Fitting a minibinder to a nucleotidyltransferase surface

A surface that mixes greasy side chains with arginines poses a chemical problem: a binder has to cover the nonpolar parts while leaving the charges with either water or a suitable partner. The target here, a polymerase beta nucleotidyltransferase domain-containing protein from Rhodopila globiformis, offers such a surface, mostly helical with a stretch of strand alongside.

The target sequence is: MGSSAELLQRFRRDAERLYPVRLDRAILFGSRARGDAREDSDWDIALFIADFDRGRESRPLNFLCADYRLRGLKVSAIGLPTNRHGVDPGLLKHIDHDGVSL

The starting binder, 79 residues long, is: HLPPKARIFLEFLEAVEEAVRRRDKGKAYDRLGKFEGLIEALERLYRERGPKGMEWLPKYVPSERTARAIREARELIAQ

Every structure and every verdict on binding below comes from computation, with nothing measured. A script picks the mutations, and each step is made on the reference, the best design so far, and compared with it.

At the outset, the binder's first helix rests K5 on the target's L70, and I8 and F12 on its R69. The second helix covers the target's F63, A66 and L70 with L38, A41 and L42, while its D30 and E40 form salt bridges with the target's R54 and R59.

The first step changes I to T at position 8 and K to G at position 34. The modelled interaction gets much weaker, and no reliable complex emerges. I8 lies against the target's R69, while K34 only grazes its N62, S76 and A77. Threonine offers less nonpolar surface and glycine can loosen a helix, so either could be responsible.

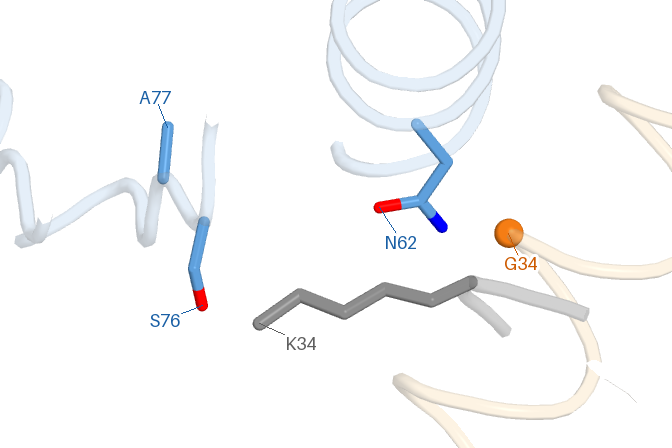
K to G at position 34 beside target N62, S76 and A77, with the old side chain gray, the new one orange and target residues blue. The close-ups each come from a single predicted structure, whose polar contacts are dashed; the text counts only contacts that most of the models share.

Next come K to L at position 34 and R to A at position 44, both in the second helix. Again the modelled interaction is far weaker, with no dependable placement. The original residues make only light contact, R44 with the target's F63, so the contacts hardly explain a loss this large.

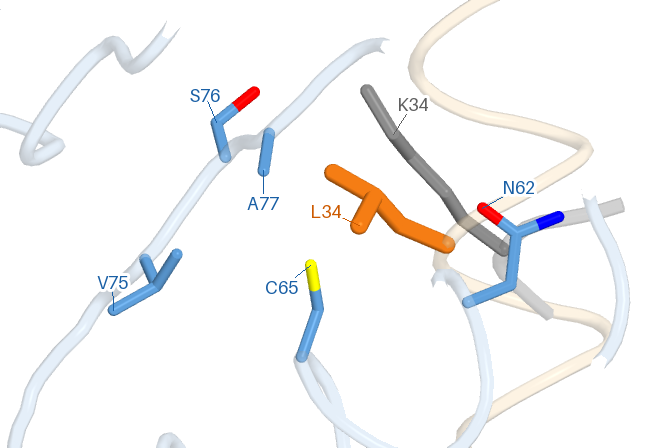
K to L at position 34, with target N62, S76 and A77.

Changing R to K at position 44, with L to Y at position 57, also greatly weakens the modelled interaction and leaves the binding mode uncertain. Lysine keeps the charge beside the target's F63 but lacks arginine's flat tip. L57, in the third helix, has no lasting target contact, although a tyrosine there might disturb the binder's fold.

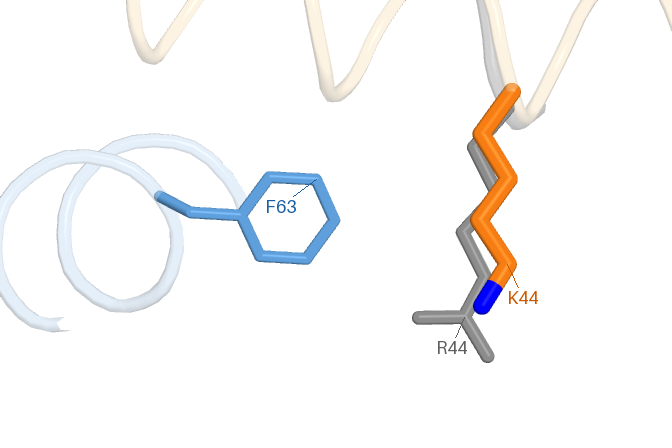
R to K at position 44, overlaid on the reference pose near target F63.

At the start of the first helix, P to R at position 4 is paired with K to P at position 5. The modelled interaction gets much stronger, and this becomes the reference. Where P4 had no steady contact, R4 hydrogen bonds to the backbone of the target's R69 and L70. Carbonyls near the end of a helix often lack partners, which would suit an arginine. P5 only brushes target L70, where K5 packed, and the binder's A41 loses contact with target A66. The new hydrogen bonding is a plausible source of the gain, but the two mutations cannot be separated.

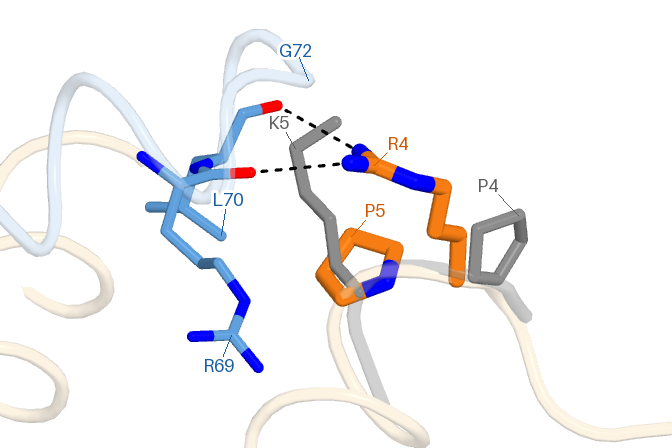
P to R at position 4 and K to P at position 5, with target R69, L70 and G72.

With R4 and P5 carried forward, the following step makes D to N at position 30 and G to H at position 37. A much weaker modelled interaction results, without a credible pose. Asparagine gives up the charge that pairs with the target's R54. G37 sits close to the target's N62, F63 and A66, where a histidine ring may not fit.

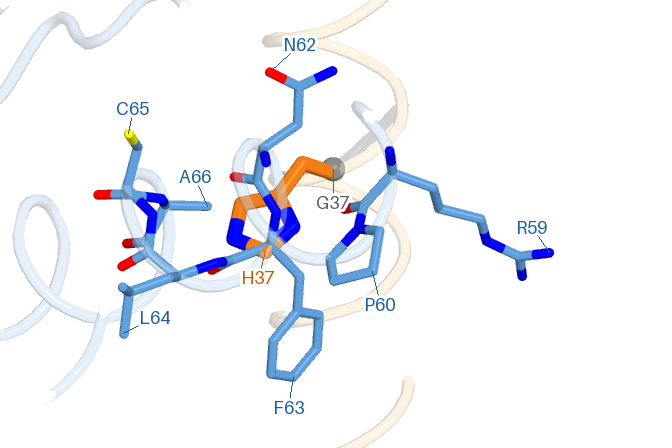
G to H at position 37, overlaid on the reference pose near target N62, F63 and A66.

R to Y at position 44, on its own, makes the modelled interaction far weaker, and the binder no longer docks convincingly. In the current reference R44 packs against the target's F63. An aromatic partner for phenylalanine sounds reasonable, but the site may prefer arginine's combination of reach, flatness and positive charge.

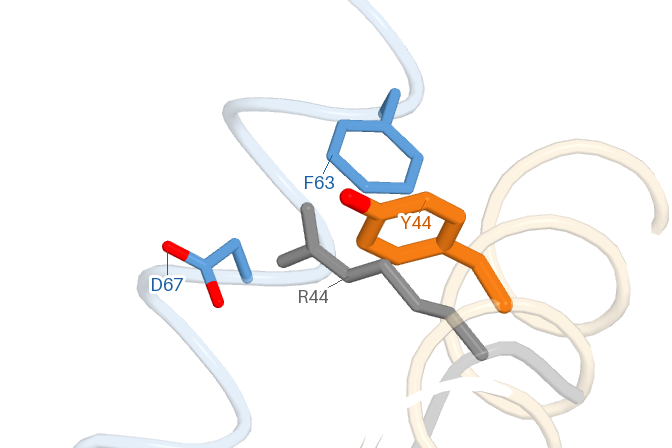
R to Y at position 44, with target F63 and D67.

Then A to V at position 28 arrives with L to M at position 38, and the modelled interaction gets much weaker. Neither residue at 28 keeps contact with the target. M38 retains leucine's packing on target A66 and L70 and also reaches R69, and the binder's A41 regains target A66. However, a salt bridge that the reference makes between binder E11 and target R69 disappears. That may contribute, though these contacts do not say which mutation is to blame.

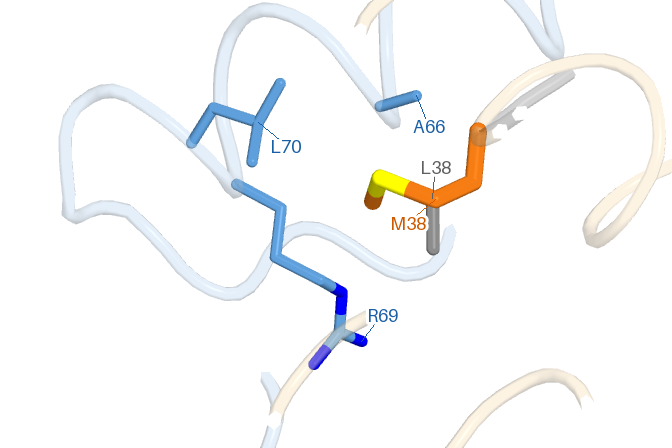
L to M at position 38, with target A66, R69 and L70.

R to I at position 4 and G to Y at position 33 together weaken the modelled interaction sharply, leaving no trustworthy complex. Isoleucine cannot make R4's side-chain hydrogen bonds to the target backbone. G33 lies near enough for its own backbone to hydrogen bond with the target's N62, so a tyrosine probably crowds that spot.

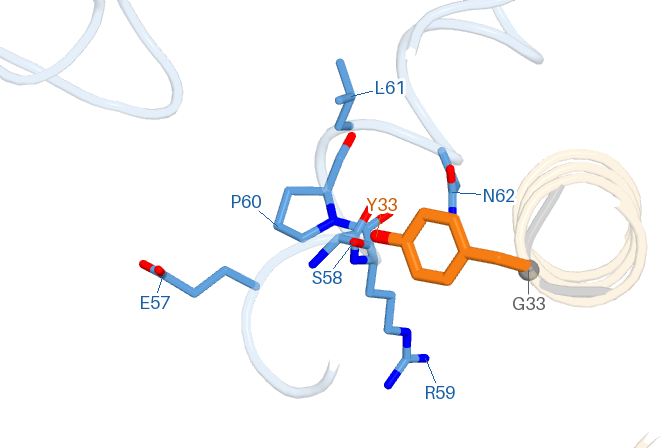
G to Y at position 33, overlaid on the reference pose near target S58, R59 and N62.

For E to K at position 40 with R to M at position 44, the modelled interaction is much weaker and the pose unresolved. Both original residues rest on the target's F63, and E40 also pairs with its R59. The mutations reverse one charge and remove another along the same edge.

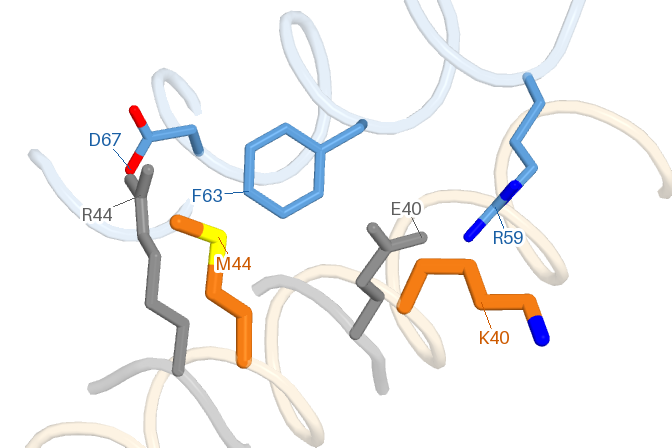
E to K at position 40 and R to M at position 44, with target R59, F63 and D67.

Taken alone, E to K at position 40 gives a weaker modelled interaction. K40 still packs on target F63, but the salt bridge with target R59 is gone, which suggests that the negative charge is useful. The loss is milder than in the previous step, so replacing R44 appears to carry its own cost.

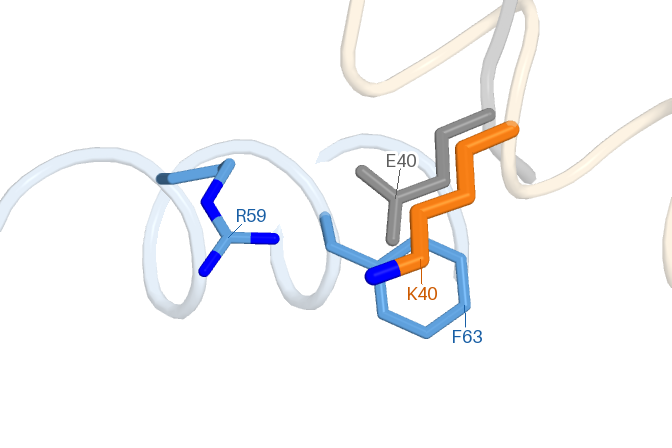
E to K at position 40, with target R59 and F63.

K to T at position 34, combined with R to L at position 44, leaves the modelled interaction far weaker and the binder without a clear place to sit. In the reference, K34 packs on the target's strand at S76. Threonine may be too short for that, and leucine offers target F63 no charge, but the pair hides their separate effects.

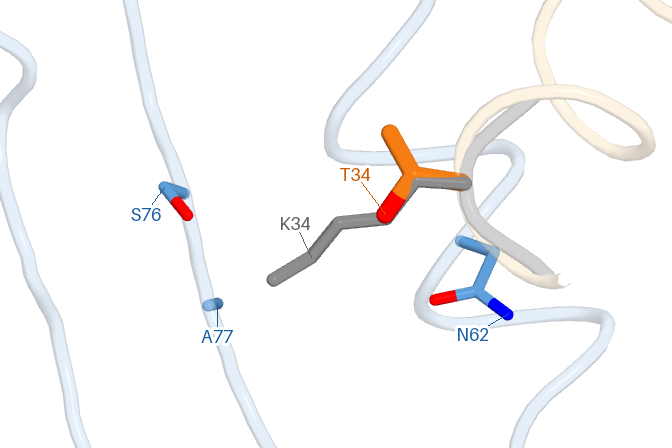
K to T at position 34, overlaid on the reference pose near target N62, S76 and A77.

Now L to M at position 38 is tried by itself. The modelled interaction gets stronger, and M38 joins the reference. Leucine covers the target's A66 and L70, while the longer, more flexible methionine covers those and R69 too, plausibly filling the patch better. This also points to valine at 28, alone or in combination, as the trouble in the earlier pair, even though it makes no steady target contact.

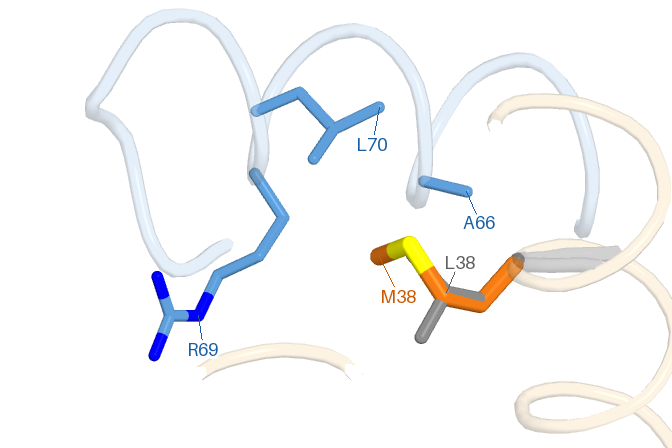
L to M at position 38, with target A66, R69 and L70.

With F to Y at position 12, the modelled interaction stays about the same, and the reference keeps F12. Either ring packs on the target's R69. Elsewhere, the binder's K34 trades its packing on target S76 and its hydrogen bond to the target's A77 backbone for a hydrogen bond to S76. The added hydroxyl seems tolerated, with no evident benefit.

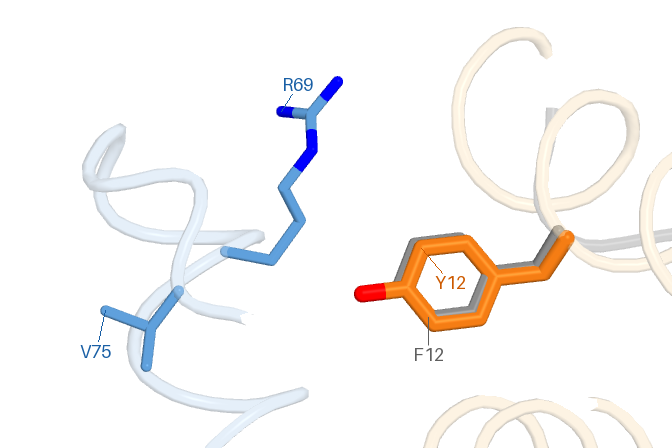
F to Y at position 12, with target R69 and V75.

G to A at position 33 makes the modelled interaction much weaker, and a well-defined complex is lost. Alanine adds just a methyl group and usually suits a helix. Here it probably obstructs the close approach that lets the binder backbone hydrogen bond to target N62, a reading that also fits the tyrosine tried earlier.

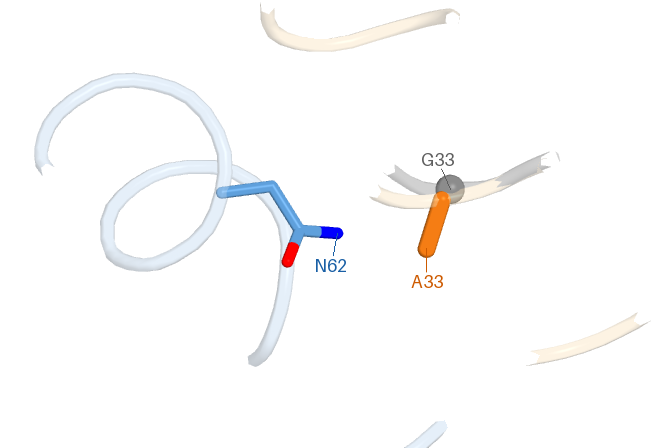
G to A at position 33, overlaid on the reference pose near target N62.

After Y to W at position 29 and D to E at position 30, the modelled interaction is again far weaker, with no convincing arrangement. Y29 packs on the target's R54 and D30 pairs with its charge. Both replacements keep the general chemistry but are larger, so the fit around this arginine may be tight for one or both.

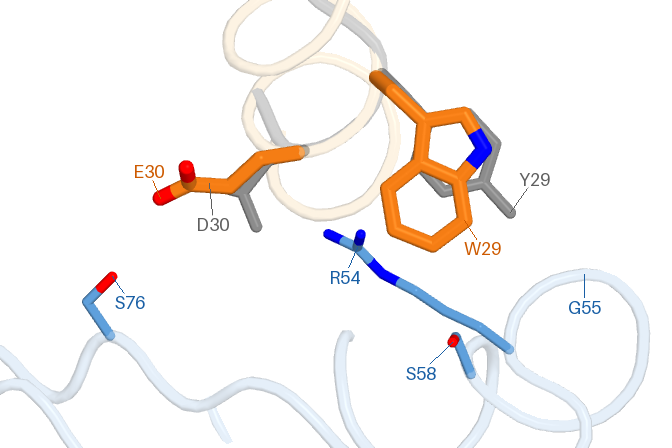
Y to W at position 29 and D to E at position 30, overlaid on the reference pose near target R54, G55 and S58.

A to V at position 41 greatly weakens the modelled interaction, and the binder cannot be placed with confidence. A41 nestles against the target's F63 and A66. Its methyl group likely fills the available space, so branched valine would hold the helices apart.

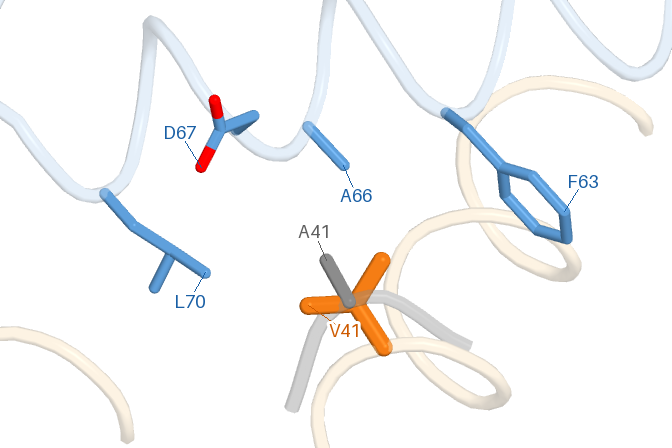
A to V at position 41, with target F63, A66, D67 and L70.

The modelled interaction gets weaker with P to V at position 5. Valine packs on the target's L70, which proline only skims, so the contacts do not explain the result. Proline may instead help shape the start of the helix and position R4.

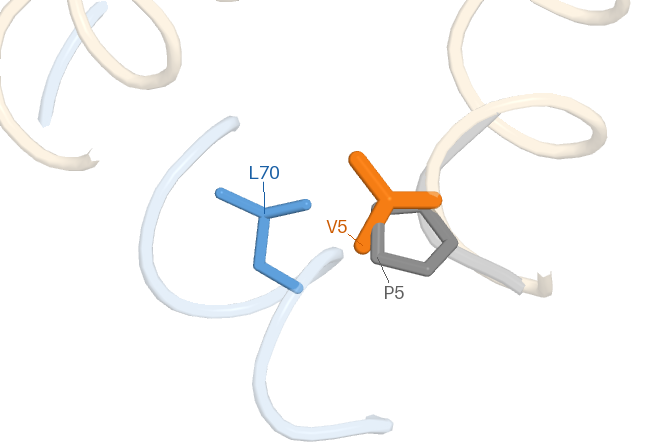
P to V at position 5, with target L70.

Changing E to D at position 11 also yields a weaker modelled interaction. E11 forms a salt bridge with the target's R69, whereas D11 has no steady target contact, probably because it is a carbon too short. The binder's K34 also loses its hold on target S76 and A77, and its R4 no longer sits close to the like charge of target R69.

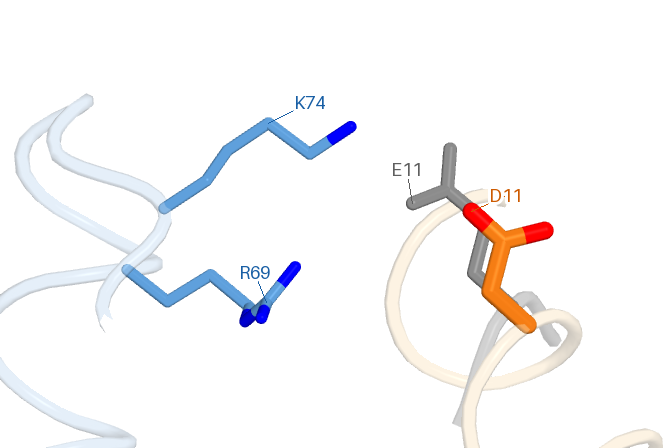
E to D at position 11, with target R69 and K74.

The best design overall carries P to R at position 4, K to P at position 5 and L to M at position 38. Its interface is confidently predicted, and its modelled interaction is much stronger than the starting binder's.

Its sequence is: HLPRPARIFLEFLEAVEEAVRRRDKGKAYDRLGKFEGMIEALERLYRERGPKGMEWLPKYVPSERTARAIREARELIAQ

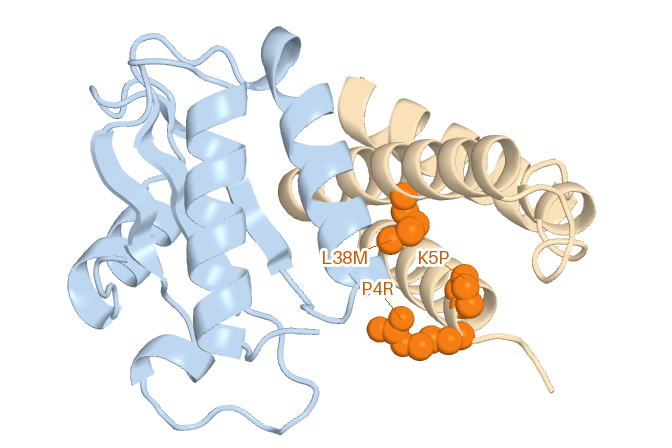
The whole final complex, with the target pale blue, the binder pale orange and side chains that differ from the start as orange spheres.

The predictions favor a binder whose second helix lies very close to this target, with glycine at 33 against target N62 and alanine at 41 against target F63 and A66. Glycine at 37 may serve similarly, though it changes only in a pair. Methionine at 38 is preferred over leucine on the target's A66, R69 and L70, with I8, L42 and an aromatic ring at 12 completing the cover.

Around that center, they favor glutamates at 11 and 40 for the target's R69 and R59, arginine at 44 on its F63, and arginine at 4 with proline at 5 near the end of its helix. Y29 and D30 at target R54, and K34 along the target strand, are sensible to keep, though none is tested alone. The changes to avoid are added bulk where the helices meet, a shortened or reversed charge in a salt bridge, and a nonpolar or aromatic substitute for R44.